# Fitting a minibinder to a Stage 0 sporulation protein A homolog

The surface this minibinder covers is formed by one helix, the start of another and the loops beside them. It belongs to the Stage 0 sporulation protein A homolog from Proteiniborus.

Target sequence: MNPRVLCVDDQYGIRVLLKEILKSDYEVMTVETGEEAIENVWKFAPHVVILDMKLSKMKGTDVLKSIKEINCSIGTIILTGYQDSDLINEIKKSNPEKIIFKPFDIEQIKNSVKELVENSIENTQVS

Starting binder, 64 residues: QSSDDLLDALRAAYEELRREGRMSPEQRRIFRAMLREMERAPEDEPNEIFKRWLRNHPALRRLF

The predicted pose of the binder on its target:
Amino acid sequence: MNPRVLCVDDQYGIRVLLKEILKSDYEVMTVETGEEAIENVWKFAPHVVILDMKLSKMKGTDVLKSIKEINCSIGTIILTGYQDSDLINEIKKSNPEKIIFKPFDIEQIKNSVKELVENSIENTQVS
Amino acid sequence: QSSDDLLDALRAAYEELRREGRMSPEQRRIFRAMLREMERAPEDEPNEIFKRWLRNHPALRRLF
Repeated sequence: MNPRVLCVDDQYGIRVLLKEILKSDYEVMTVETGEEAIENVWKFAPHVVILDMKLSKMKGTDVLKSIKEINCSIGTIILTGYQDSDLINEIKKSNPEKIIFKPFDIEQIKNSVKELVENSIENTQVS
Repeated sequence: QSSDDLLDALRAAYEELRREGRMSPEQRRIFRAMLREMERAPEDEPNEIFKRWLRNHPALRRLF
């Protein structure tokens, strides 16, 4: 069974690009809202969530917090703009595993997903 | 290698966005021009090409 990755971004181009990059190695679901993301943490049970901070309805930091409360073993990768240092400090308080700045490097995303999937599988086996 | 992976993913994204009518004529023209540069300069870092085009083209930033 391929590991599962949930991508959350309200921009269609990003959702298509991330799916194309990851679909050969992972089962990929894309959603555009924080509400859909939280709902699909339950239904899709992702090993990794890639979460854009710029969402139209919910604060990305509230989405991140909700995901961690549901299952702290889910690897979280945050996509964010470089310009907002106050947002970066707020994001770090929620302890995401990775923060990737836009415009992002595709290899950085692929490597981060691989690392976090491996960590998620190891943690499940240890307990 | 990694340039092939990114170029291939961007080509697929272009075709899906075009098929779904999700690009303006300006966005389509700019996106194709970016793909052409990546195809013609395989020695350059494709992520740096992508970032430069995003920096220089607001119409492309609205897609990504």

All structures and binding outcomes here are computed predictions, with nothing measured in an experiment. Each trial mutates the best binder so far, called the parent sequence, and is compared with it.

## The binder's first helix

Does Ala9→Ile cost us anything in binding to the target? No, predicted binding holds about level. Alanine only grazes target Leu17, Glu20 and Ile21, while the larger isoleucine rests against the last two. Binder Leu10 loses its contact with target Leu17, perhaps cancelling the gain, and the mutation is not kept.

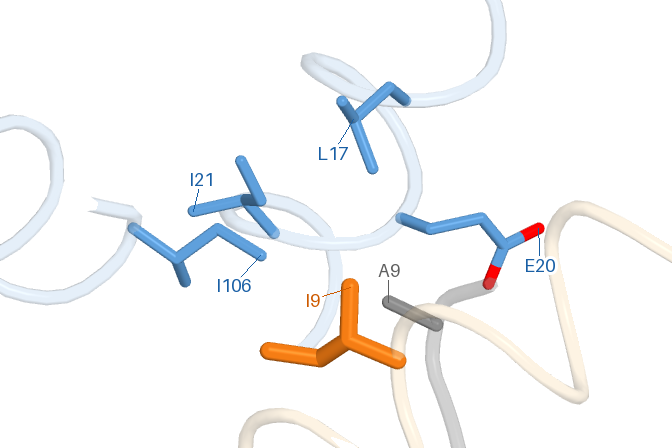
Ala9→Ile near target Leu17, Glu20, Ile21 and Ile106, with the old side chain gray, the new one orange and target residues blue. Here and below, any dashes link polar atoms that lie close in one sampled model; the text goes by what most predictions agree on, which may be fewer bonds.

Is complex formation favoured or disfavoured by Glu16→Gln? Neither, according to the prediction. Both side chains hydrogen-bond to target Tyr12 and lie against target Val16, suggesting that the negative charge is dispensable. The parent sequence keeps glutamate.

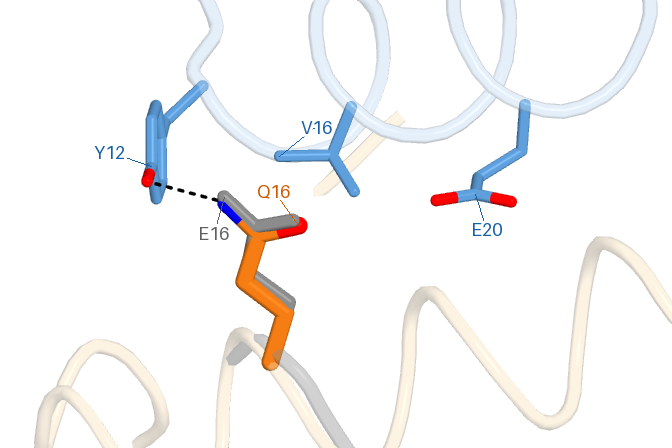
Glu16→Gln with target Tyr12, Val16 and Glu20.

Does the Ala13→Val variant still hold onto the target as well as before? Yes, and it is predicted to hold even better. Alanine scarcely reaches target Val16, whereas valine meets both Val16 and Leu17 on the target helix. Its two extra methyl groups probably bury more nonpolar surface. Val13 joins the parent sequence.

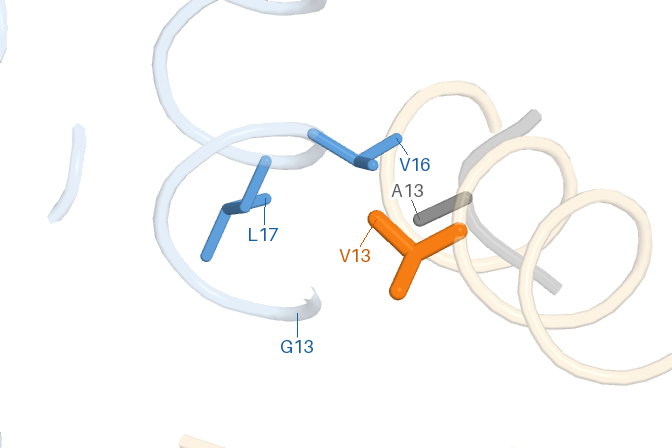
Ala13→Val with target Gly13, Val16 and Leu17.

True or false: Ala9→Ile, made alongside Val13, weakens the binder. False, predicted binding becomes stronger. Isoleucine again turns glancing contacts into packing against target Glu20 and Ile21, and binder Val13 now reaches that glutamate too. Positions 9 and 13 lie one helical turn apart, so valine may help isoleucine settle. Ile9 is carried forward.

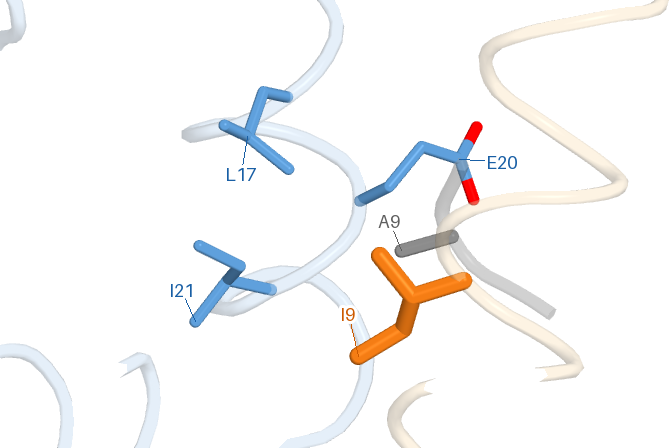
Ala9→Ile with target Leu17, Glu20 and Ile21.

Does Val13→Tyr cost us any binding? Yes, the predicted loss is large. Valine nestles among target Val16, Leu17 and Glu20, but the tyrosine variant cannot be placed reliably on the target. Its ring may be too bulky for the site, and Val13 stays.

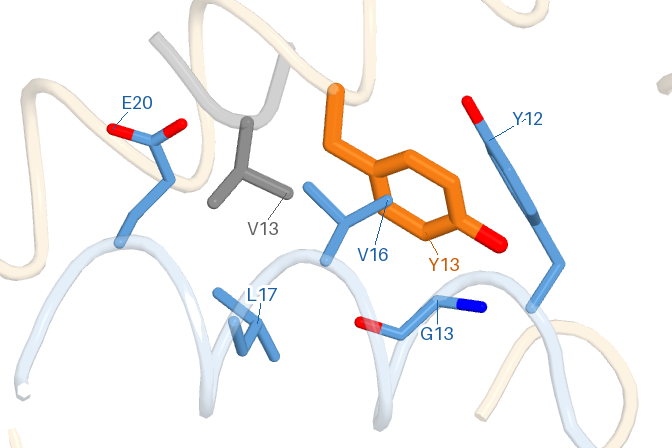
Val13→Tyr with target Tyr12, Gly13, Val16, Leu17 and Glu20.

## Around target Tyr12

Is complex formation favoured or disfavoured by Arg22→Leu? It is disfavoured in the prediction. This binder loop position leans on target Tyr12 with either side chain, so the contacts do not explain the decline. Arg22 remains.

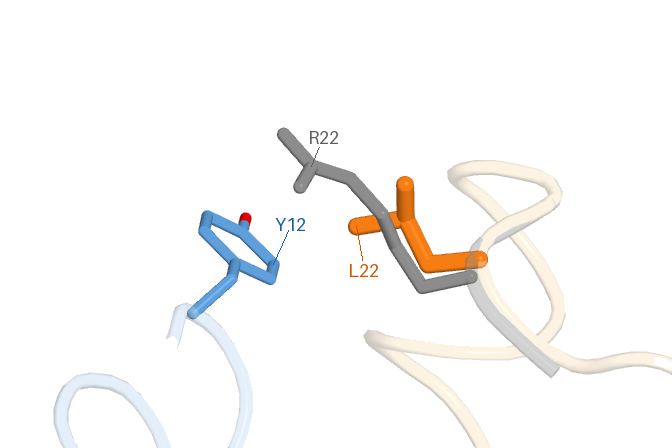
Arg22→Leu beside target Tyr12.

Does the Glu16→Leu variant hold onto the target as well as before? No, it is predicted to hold far less well. Leucine keeps the contact with target Val16 and adds target Glu20, but gives up both packing and a hydrogen bond with target Tyr12. The binder shifts, possibly for want of that polar anchor, and the mutation is dropped.

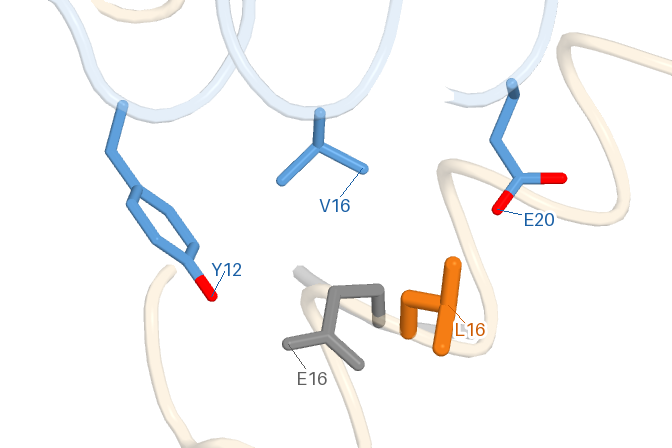
Glu16→Leu with target Tyr12, Val16 and Glu20.

True or false: Leu17→Glu together with Leu63→Phe makes a weaker binder. True, it is predicted to be much weaker. In the first helix, binder Leu17 rests on target Tyr12, which glutamate hardly reaches. In the fourth, Leu63 makes a backbone hydrogen bond with target Gly13, whereas phenylalanine only brushes target Gln11, Gly13 and Ile14. Either mutation could be responsible, and neither is kept.

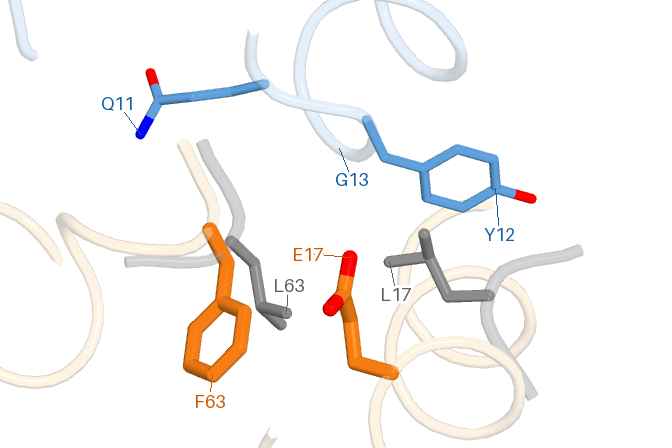
Leu17→Glu and Leu63→Phe with target Gln11, Tyr12 and Gly13.

## The binder's third helix and C-terminus

Does Glu48→Asp cost us anything? No, predicted binding holds. Glutamate sits near the similarly charged target Asp105, while the shorter aspartate makes no lasting target contact. Any repulsion relieved seems minor, and the parent sequence is unchanged.

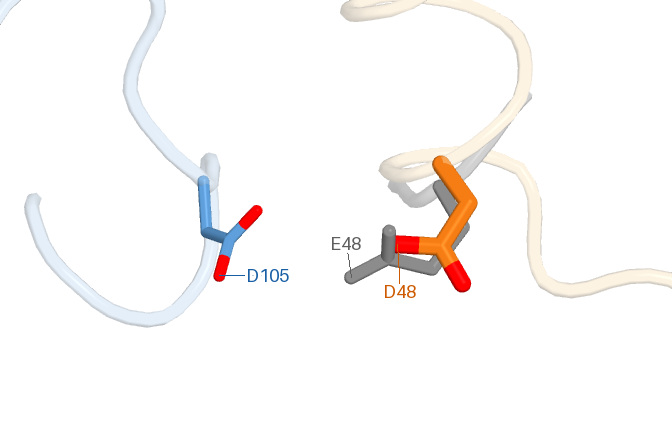
Glu48→Asp with target Asp105.

Is complex formation favoured or disfavoured by Lys51→Ile with Leu54→Val? Neither, as the computed outcome is about the same. Isoleucine retains lysine's packing against target Pro103, Phe104 and Asp105 without the salt bridge to Asp105. Valine, like leucine, touches target Pro103. Preserved packing may be enough here, but the pair is not adopted.

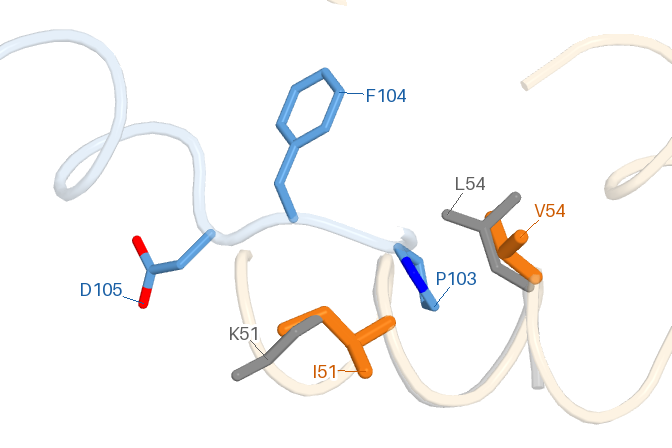
Lys51→Ile and Leu54→Val with target Pro103, Phe104 and Asp105.

Does the Phe64→Glu variant still hold on as well? No, its predicted hold is far weaker. The binder's terminal phenylalanine covers target Gly13, Ile14 and Leu17, and its backbone hydrogen-bonds to target Lys102. With glutamate, no dependable arrangement emerges, plausibly because a charge suits this nonpolar patch poorly. Phe64 stays.

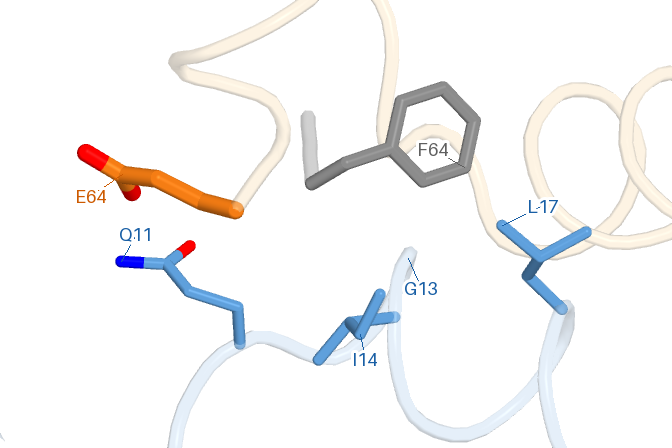
Phe64→Glu, laid onto the earlier design's pose, with target Gln11, Gly13, Ile14 and Leu17.

## Around target Glu20

True or false: Ala12→Arg with Ser24→Asn weakens the binder. False, it is predicted to bind more strongly. Arginine keeps alanine's packing against target Glu20 and adds a salt bridge to it, despite the nearby positive charge of target Lys23. Binder Leu17 also gains contact with target Gly13, and binder Asn47 a hydrogen bond to target Glu107.

Loop position 24 has no stable target contact before or after. The salt bridge is therefore a plausible explanation, though neither mutation is tested alone. Both enter the parent sequence.

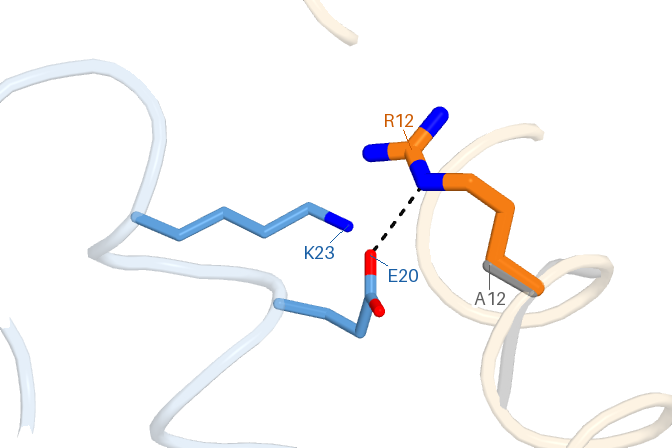
Ala12→Arg with target Glu20 and Lys23.

Does Val13→Leu cost us binding? Yes, a great deal in the prediction. Of valine's target partners, Val16, Leu17 and Glu20, leucine keeps only Val16. Both side chains are hydrophobic, so valine's compact shape, branched close to the backbone, probably matters. It is retained.

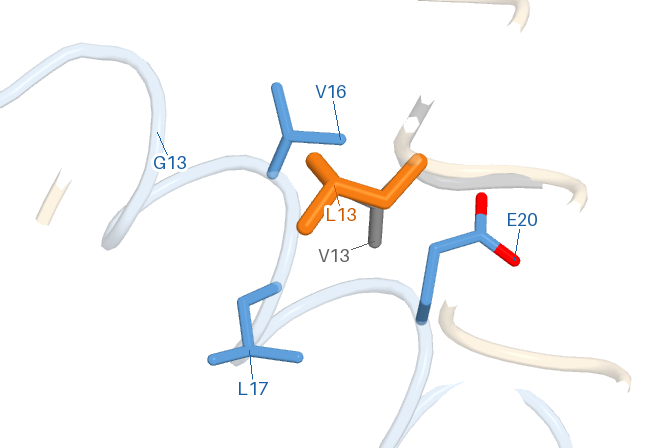
Val13→Leu with target Gly13, Val16, Leu17 and Glu20.

## The two ends of the binder

Is complex formation favoured or disfavoured by Leu6→Ala? Neither, with little predicted change. Alanine largely loses leucine's contact with target Ile106, but Ile9 and Leu10, further along the binder's first helix, now meet that residue and may compensate. The parent sequence keeps Leu6.

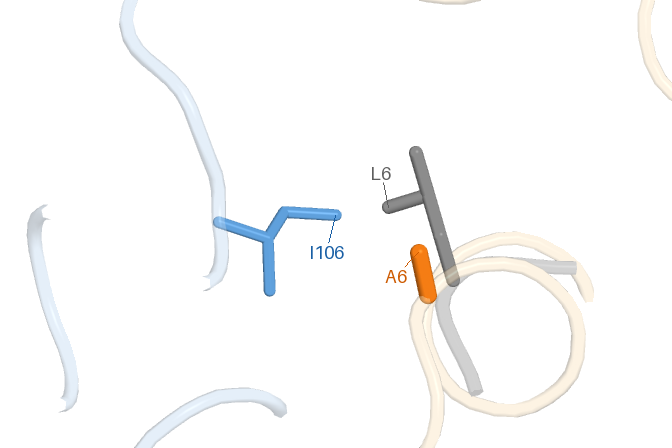
Leu6→Ala beside target Ile106.

Does the Phe64→Leu variant hold on as well as before? Yes, about as well in the prediction. Leucine keeps the contact with target Gly13 but loses those with target Ile14, Leu17 and Lys102. Set against the glutamate trial, this suggests that nonpolar character matters more than the ring. The mutation is not carried forward.

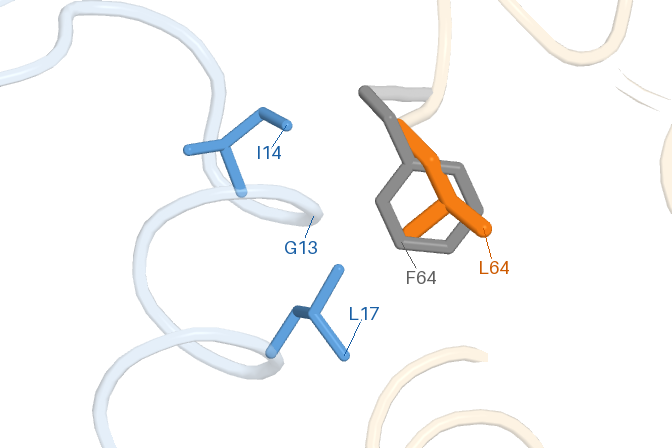
Phe64→Leu with target Gly13, Ile14 and Leu17.

True or false: Ser2→Asn makes a weaker binder. False, predicted binding barely shifts. Neither residue at this loop position touches the target consistently, which probably explains the indifference. Ser2 remains.

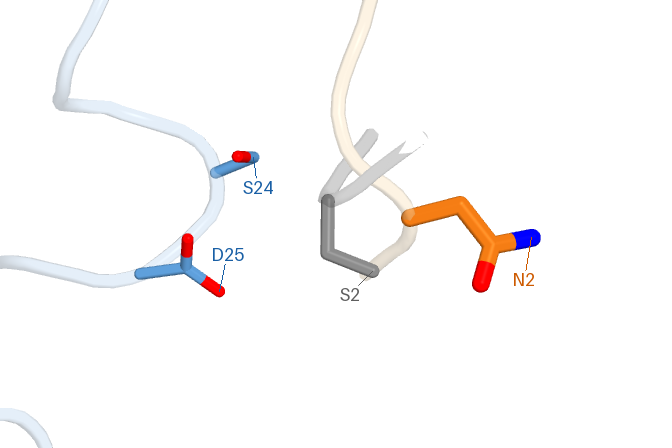
Ser2→Asn with target Ser24 and Asp25.

## Along target Tyr12 and Val16

Does Glu16→Leu cost us anything now that the binder carries Arg12 and Asn24? Yes, predicted binding falls. Leucine again trades the hydrogen bond to target Tyr12 for contact with target Glu20, and binder Arg12 stops packing against that glutamate. The new contact apparently cannot replace the polar one, so Glu16 stays.

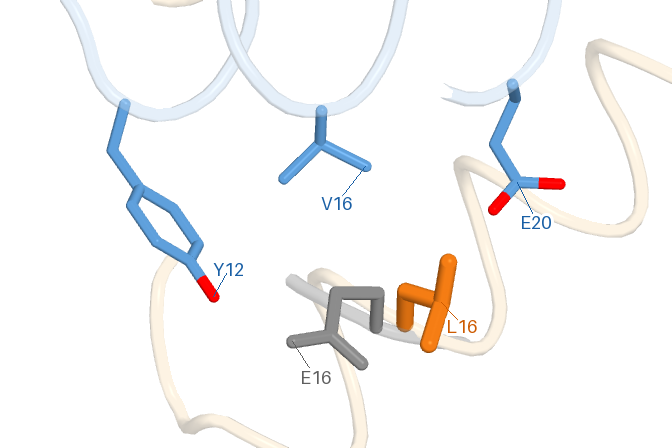
Glu16→Leu with target Tyr12, Val16 and Glu20.

Is complex formation favoured or disfavoured by Val13→Tyr with Arg22→Tyr? It is strongly disfavoured in the prediction. Binder Tyr13 keeps target Val16 and Leu17, loses target Glu20, and both touches target Gly13 and hydrogen-bonds to its backbone. Binder Tyr22 keeps target Tyr12 and also reaches that glycine, which binder Leu17 no longer contacts. Crowding at position 13 would fit the earlier trials, though either mutation may contribute. Neither is kept.

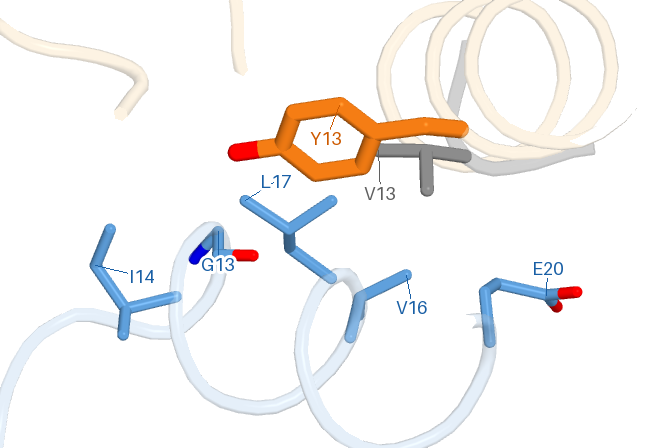
Val13→Tyr with target Gly13, Ile14, Val16, Leu17 and Glu20.

## The whole interface

The best design carries Ala9→Ile, Ala12→Arg, Ala13→Val and Ser24→Asn. It is predicted to bind far better than the starting binder, and its interface is modelled with confidence.

Final sequence: QSSDDLLDILRRVYEELRREGRMNPEQRRIFRAMLREMERAPEDEPNEIFKRWLRNHPALRRLF

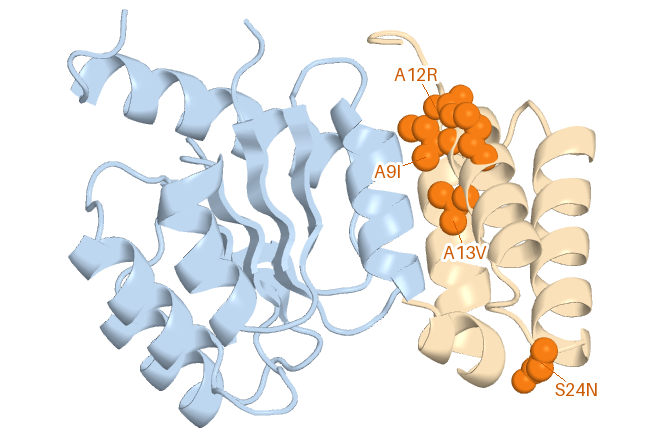
The final complex, with the target pale blue, the binder pale orange and side chains that differ from the start as orange spheres.

The predictions favour a binder helix fitted closely to target Val16, Leu17, Glu20 and Ile21. Binder position 13 does best with valine: alanine seems too small, and leucine and tyrosine fare far worse. With valine present, isoleucine helps at position 9. Arginine at 12, tested only with Asn24, offers target Glu20 a complementary charge.

Near target Tyr12, the predictions favour a hydrogen-bonding glutamate or glutamine at binder position 16, and arginine over leucine at 22. Position 64 suits a nonpolar side chain, either phenylalanine or leucine. Binder Asn47, Phe50 and Lys51 supply further contacts, though the first two are never varied.

Binder positions 2, 6, 48, 51 and 54 tolerate the mutations tried. The changes to avoid, on these predictions, are bulk beyond valine at 13, leucine at 16 or 22, glutamate at 64, and the pairing of Leu17→Glu with Leu63→Phe.